The target is formate dehydrogenase subunit gamma from Burkholderiales.

Target sequence: MNPSTPTVTDTGAHMATDKPQSQAIPESTQVLVLQVLKRYEGQAGSLLPILHGVQHALGYIPASVVPMLASALQLSRAEIHGVISFYPHFRDTPLAPVVLEVCRAESCQSMGGNALADHAKQILGCDFHSTSRSGSVSLQPVYCLGLCAQSPAVMINGRPYARMTPAKLDALLQEKVL

Starting binder sequence: GEAERAIEELRKQPEGRALLRVAIEQAKINPAYALPPLEFLQEFMRFVGMPPVPMEELEEEVVRMAREEQ

Every structure and binding outcome here comes from prediction, and none has been measured.

## Round 1

The binder takes threonine in place of Arg21, glutamate in place of Gln26, valine in place of Ile29 and leucine in place of Phe47. The first three original residues rest against the target's Ser28, Leu58 and Pro97 respectively, while Phe47 has no steady partner. The predicted call is reduced binding, so the starting design remains the reference, the best design so far. The variant cannot be placed reliably on the target. Shortening the side chains at 21 and 29 may cost packing, but no mutation is isolated.

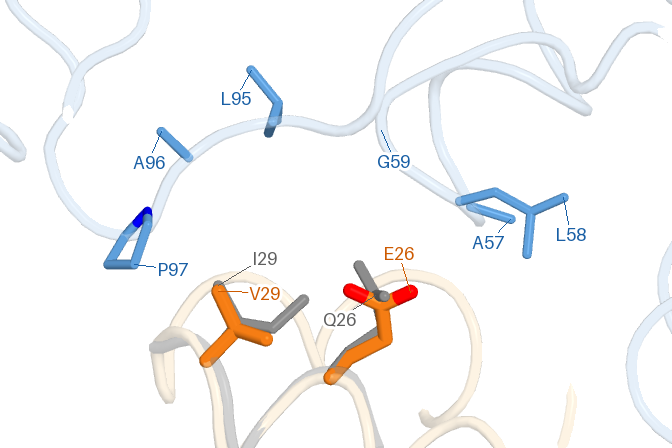
Glutamate 26 and valine 29 overlaid on the reference pose near the target's Leu58 and Pro97, with old side chains gray, new ones orange and target residues blue. Throughout, dashed lines are the polar contacts of just the one model drawn; the text goes by what most predictions agree on, which may be fewer bonds.

## Round 2

Histidine goes in place of Pro14, a second-helix residue with no lasting target contact. With this mutation, predicted affinity decreases, and no dependable pose emerges. The contacts don't explain it, though proline may help define the start of that helix.

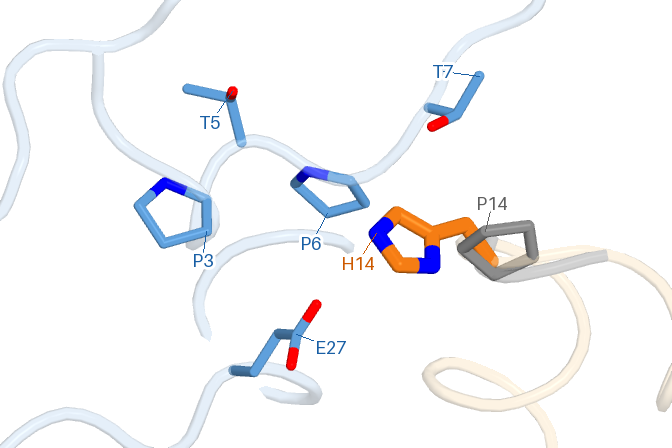
Histidine in place of Pro14, overlaid near the target's Pro6, Thr7 and Glu27.

## Round 3

Methionine goes in place of Glu59, on the fourth helix and away from the target. Bearing it, the binder is predicted to bind less strongly, and its position becomes uncertain. No lost contact accounts for this. Such sensitivity to a remote change suggests that the starting pose is easily upset, so losses against it deserve cautious reading.

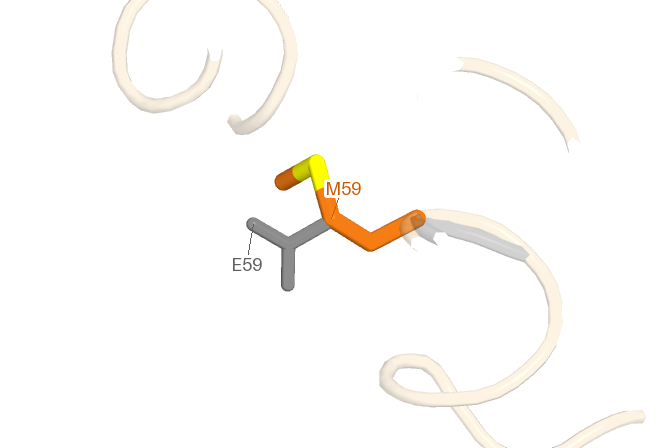
Methionine in place of Glu59 on the reference pose, with no target residue close enough to draw.

## Round 4

This round puts tyrosine in place of Arg21, threonine in place of Val22, leucine in place of Glu43 and tyrosine in place of Phe44. On the target, Arg21 meets Ser28, Val22 covers Ser28 and Leu32, Glu43 lies against Gln35 and salt-bridges Arg39, and Phe44 grazes Gln35. The target is expected to find this variant a looser partner. No clear pose remains. Leucine cannot keep the salt bridge, and threonine brings a hydroxyl to a greasy contact; either could contribute.

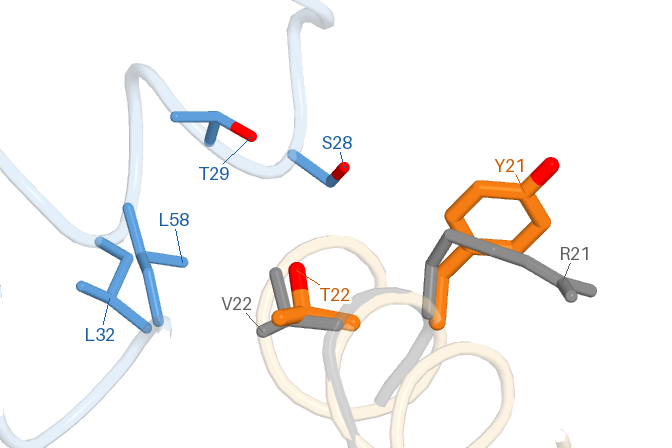
Tyrosine 21 and threonine 22 overlaid near the target's Ser28 and Leu32.

## Round 5

Here we have alanine in place of Pro14, glycine in place of Arg21, alanine in place of Val22 and leucine in place of Tyr33. Pro14 has no steady partner, and Arg21 and Val22 sit over the target's Ser28. Tyr33 lies across the target's Leu95, Ala96 and Val99, hydrogen-bonding to the Ala96 backbone. The prediction is weaker binding, with the docking unresolved. Loss of the tyrosine's ring and hydroxyl is a plausible cause, as is a helix-loosening glycine.

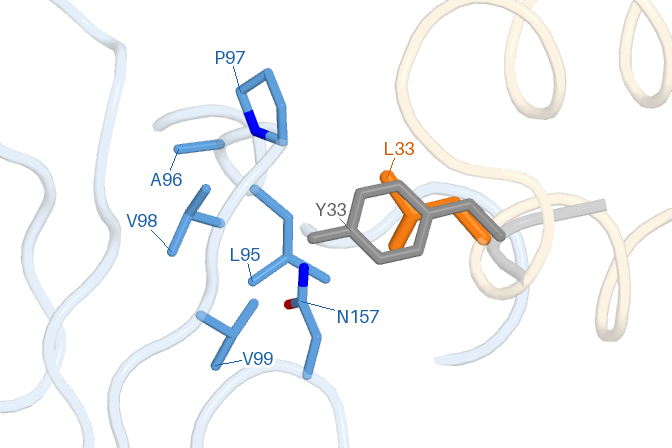
Leucine in place of Tyr33, overlaid near the target's Leu95, Ala96 and Val99.

## Round 6

Aspartate goes in place of Glu39, which hydrogen-bonds from the third helix to the target's His56. In that event, affinity will probably decrease. The model no longer settles on a pose. Aspartate keeps the charge but is one methylene shorter, so reach may matter, as may its poorer fit in a helix.

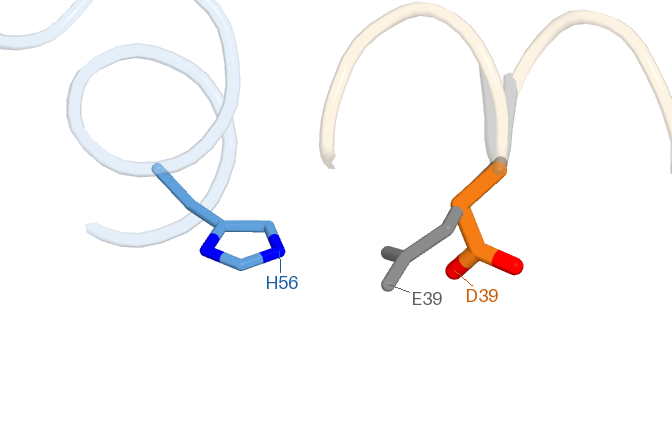
Aspartate in place of Glu39, overlaid beside the target's His56.

## Round 7

The mutations are threonine in place of Glu15, phenylalanine in place of Arg21, valine in place of Ile29 and lysine in place of Tyr33. In order, the originals brush the target's Val31, touch Ser28, rest on Pro97 and cover the Leu95–Ala96 loop. So mutated, the binder is modelled as binding less strongly, without a trustworthy pose. A charged lysine seems a poor match for that nonpolar loop, though it may share the blame.

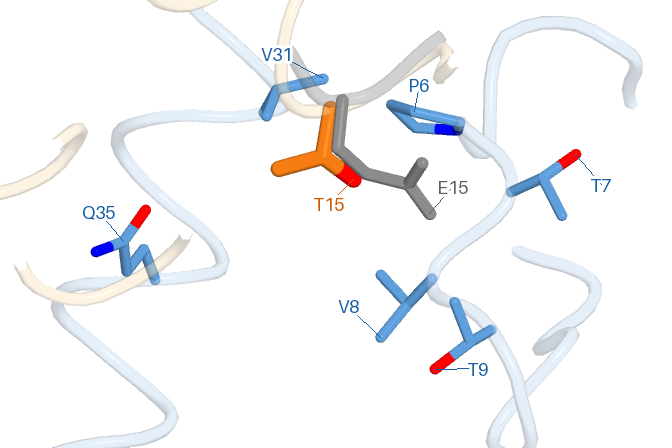
Threonine in place of Glu15, overlaid near the target's Val31 and Gln35.

## Round 8

We now have lysine in place of Glu15, serine in place of Phe40, alanine in place of Phe44 and leucine in place of Val48. Phe40 nestles among the target's Gln35, Val36, Arg39 and Ala57, and its backbone hydrogen-bonds to Gln35. Glu15 and Phe44 touch the target only lightly, and Val48 has no regular contact. The target should find this a looser partner, according to the prediction. The arrangement is left undefined, and I suspect serine is too small and polar to fill the phenylalanine's site.

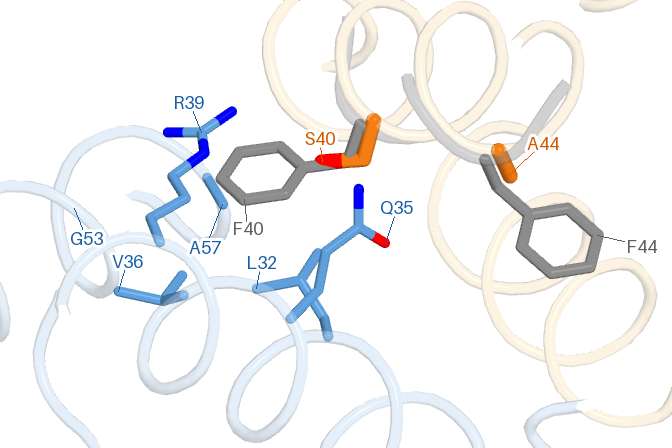
Serine 40 and alanine 44 overlaid near the target's Gln35, Val36, Arg39 and Ala57.

## Round 9

This variant has phenylalanine in place of Glu15, threonine in place of Val22, valine in place of Glu39 and asparagine in place of Phe40. On the target, the originals respectively skim Val31, cover Ser28 and Leu32, hydrogen-bond to His56 and fill the space by Val36 and Ala57. The computed call is reduced binding, with no credible placement. The chemistry looks reversed, with polar groups at nonpolar contacts and a valine that cannot hydrogen-bond to the histidine.

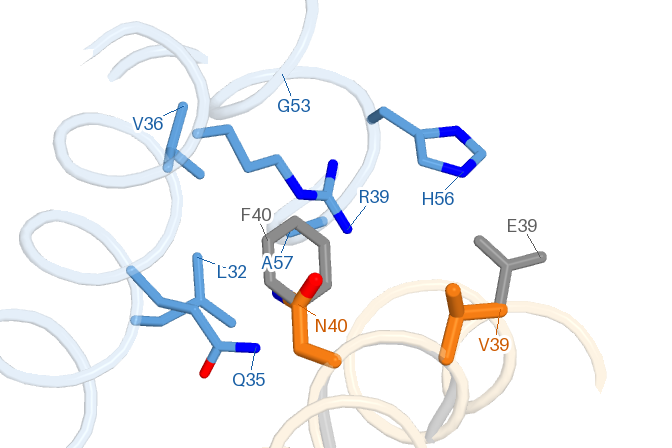
Valine 39 and asparagine 40 overlaid near the target's Val36, His56 and Ala57.

## Round 10

The binder gets aspartate in place of Glu15, glutamine in place of Arg21, tryptophan in place of Tyr33 and histidine in place of Val48. Glu15 lies at the edge of the target's Val31, Arg21 meets Ser28, Tyr33 bonds to the Ala96 backbone, and Val48 lacks a steady partner. Affinity is expected to fall, and the pose is uncertain. Tryptophan, like leucine and lysine before it, lacks tyrosine's hydroxyl, which may matter, although each arrives with other mutations.

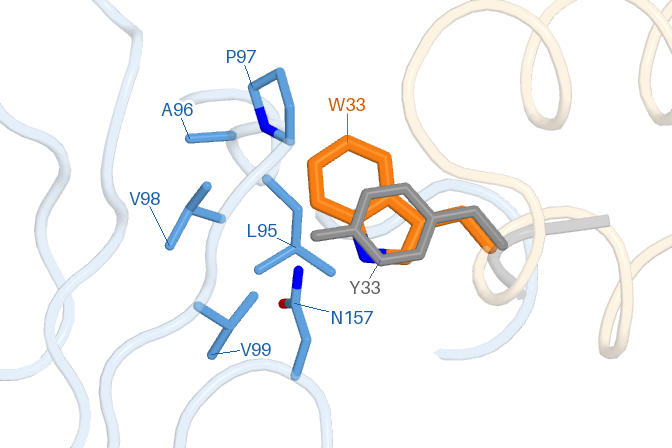
Tryptophan in place of Tyr33, overlaid near the target's Leu95, Ala96 and Val99.

## Round 11

Phenylalanine goes in place of Val22, which sits against the target's Ser28 and Leu32. Bearing this mutation, the binder has a weaker predicted hold and no well-defined position. The ring may be too bulky here. Since the threonine and alanine variants also lose ground, the site may want valine's particular size and nonpolar character.

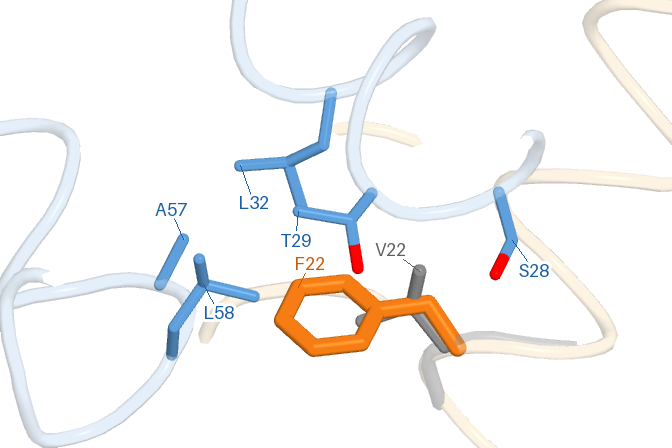
Phenylalanine in place of Val22, overlaid near the target's Ser28 and Leu32.

## Round 12

Next come valine in place of Gln26, asparagine in place of Glu43, leucine in place of Phe44 and tryptophan in place of Phe47. Gln26 leans on the target's Leu58, Glu43 pairs with Arg39, Phe44 just reaches Gln35, and Phe47 makes no consistent contact. If these go in, the model expects a looser partner for the target. It offers no firm pose. As in round 4, the charge facing the target's Arg39 is gone, a possible common cause.

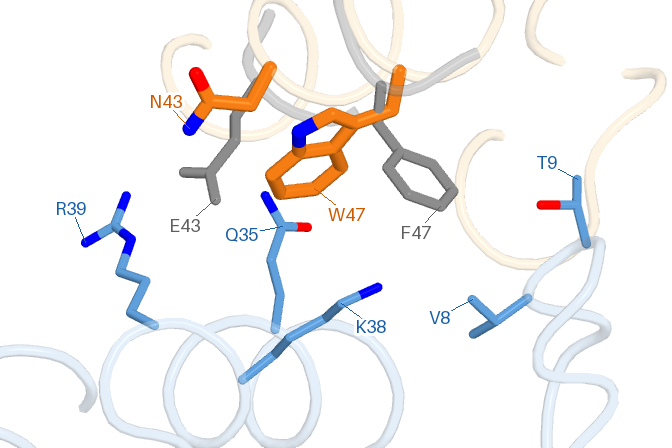
Asparagine 43 and tryptophan 47 overlaid near the target's Gln35, Lys38 and Arg39.

## Round 13

This round brings threonine in place of Pro14, aspartate in place of Asn30, phenylalanine in place of Pro37 and tryptophan in place of Phe40. Pro14 has no stable contact, Asn30 hydrogen-bonds to the target's Pro97 backbone, Pro37 grazes Leu32 and Ala57, and Phe40 sits by Val36. The predicted call is reduced binding, and the complex is poorly determined. The larger rings may crowd the target, and aspartate cannot donate a side-chain hydrogen bond as asparagine does.

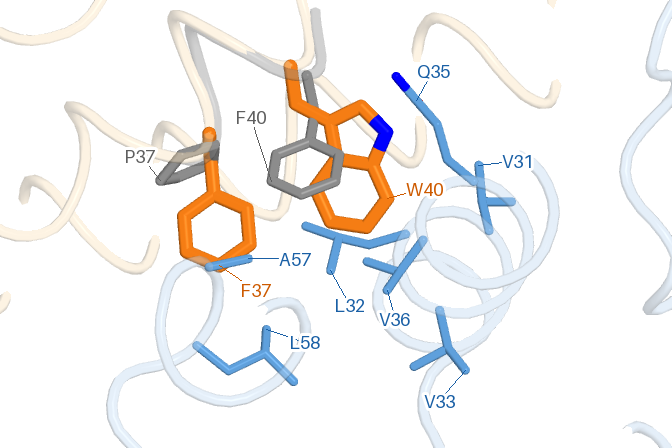
Phenylalanine 37 and tryptophan 40 overlaid near the target's Leu32, Val36 and Ala57.

## Round 14

The mutations are glutamine in place of Arg11, arginine in place of Leu35, glutamine in place of Pro36 and glutamate in place of Phe47. Of the originals, only Pro36 has a steady contact, with the target's His56. With these changes, predicted affinity increases greatly, and the variant becomes the reference, carrying all four forward.

The binder's Glu47 now forms a salt bridge with the target's Lys38 and a hydrogen bond with its Gln35. The binder's Gln36 still meets the target's His56, while positions 11 and 35 remain without steady contacts. Phe40 gains the target's Leu32 but gives up its backbone bond to Gln35. Glu47 is the likeliest contributor, since an acid suits these polar neighbours as phenylalanine, leucine and tryptophan cannot, but it is not tested alone.

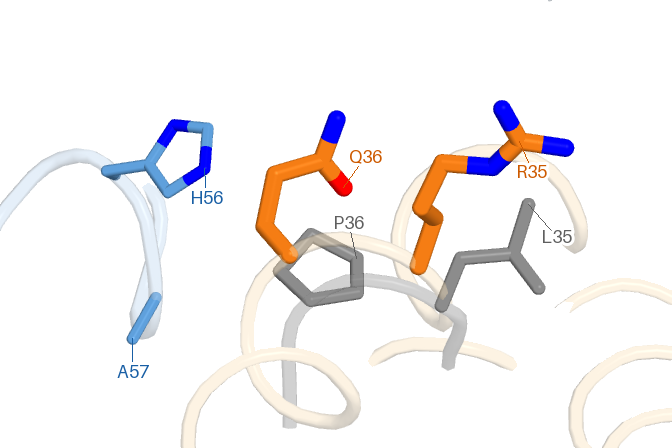
Arginine in place of Leu35 and glutamine in place of Pro36, with the target's His56 and Ala57.

## Round 15

The new reference takes alanine in place of Arg21, asparagine in place of Gln26, leucine in place of Ile29 and lysine in place of Glu39. On the target, Arg21 touches Ser28, Gln26 lies against Leu58 and here hydrogen-bonds to its backbone, Ile29 meets Pro97, and Glu39 bonds to His56. Bearing these, the binder is predicted to bind far less strongly, and the reference stands. No reliable pose survives. Asparagine may fall short of the backbone, and lysine reverses the charge facing the histidine, but the effects cannot be separated.

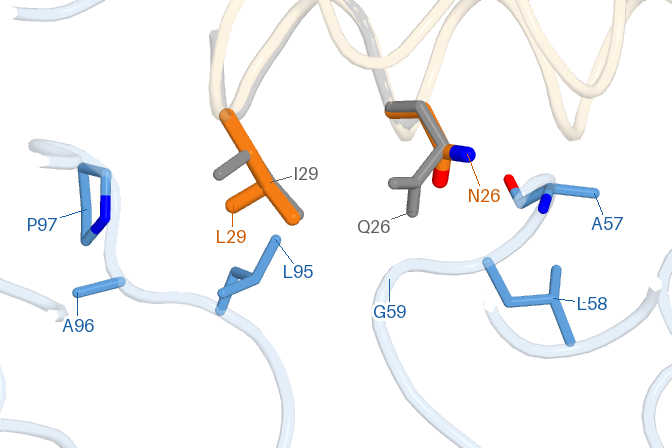
Asparagine 26 and leucine 29 overlaid near the target's Leu58 and Pro97.

## Round 16

Proline goes in place of the binder's Gln36, which rests against the target's His56, restoring the starting residue. The target is predicted to find this a tighter partner, and it becomes the reference. Proline touches the same histidine, so the contacts don't explain the gain; its rigid ring may steady the early part of the third helix. The improvement in round 14 therefore probably came despite the glutamine at 36.

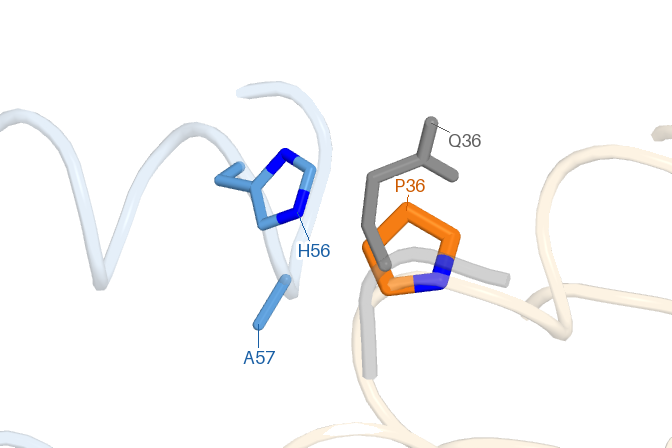
Proline in place of Gln36, with the target's His56 and Ala57.

## Round 17

Proline goes in place of Asn30, the loop residue that hydrogen-bonds to the target's Pro97 backbone. The predicted call is greatly reduced binding, so the reference is kept. Pro30 only skims the target's Pro97, Ile29 loses its contact there, and Tyr33 loses its bond to the target's Ala96. Proline cannot donate a hydrogen bond and probably reshapes the loop, pulling its neighbours out of place.

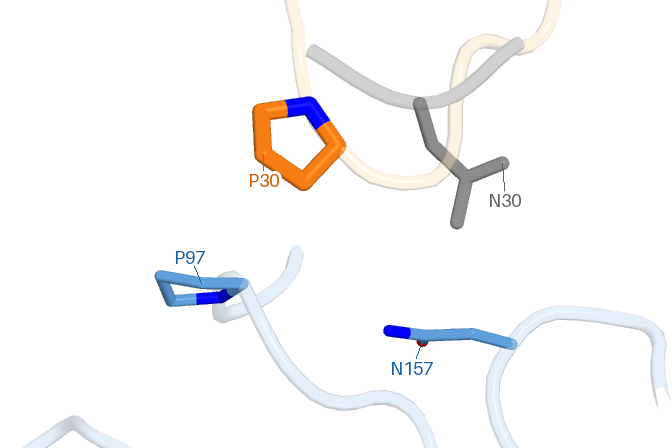
Proline in place of Asn30, with the target's Pro97 and Asn157.

## What the target wants

The best design overall comes from round 16. It has glutamine in place of Arg11, arginine in place of Leu35 and glutamate in place of Phe47, with a confidently modelled interface and far better predicted binding than the start.

Final binder sequence: GEAERAIEELQKQPEGRALLRVAIEQAKINPAYARPPLEFLQEFMREVGMPPVPMEELEEEVVRMAREEQ

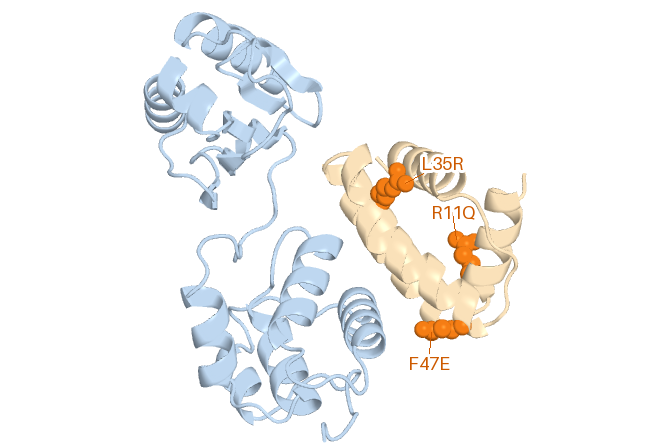
The final complex, with the target pale blue, the binder pale orange and side chains that differ from the start as orange spheres.

The predictions favor a nonpolar centre, with the binder's Ala18, Leu19 and compact Val22 over the target's Ser28, Val31 and Leu32, and Phe40 among its Leu32, Val36 and Ala57. Around this they favor glutamates at binder positions 39, 43 and 47, facing the target's His56, Arg39 and Lys38, and proline at 36. The binder's Gln26, Asn30 and Tyr33 supply hydrogen bonds to the target's backbone at Leu58, Pro97 and Ala96, while Ile29 covers Pro97.

The single mutations argue against proline at 30, a bulky ring at 22, a shorter acid at 39 and glutamine at 36, and, for less clear reasons, histidine at 14 and methionine at 59. More tentatively, since these changes come only in combinations, the predictions disfavor replacing Tyr33 or Phe40, or removing the charge at 43.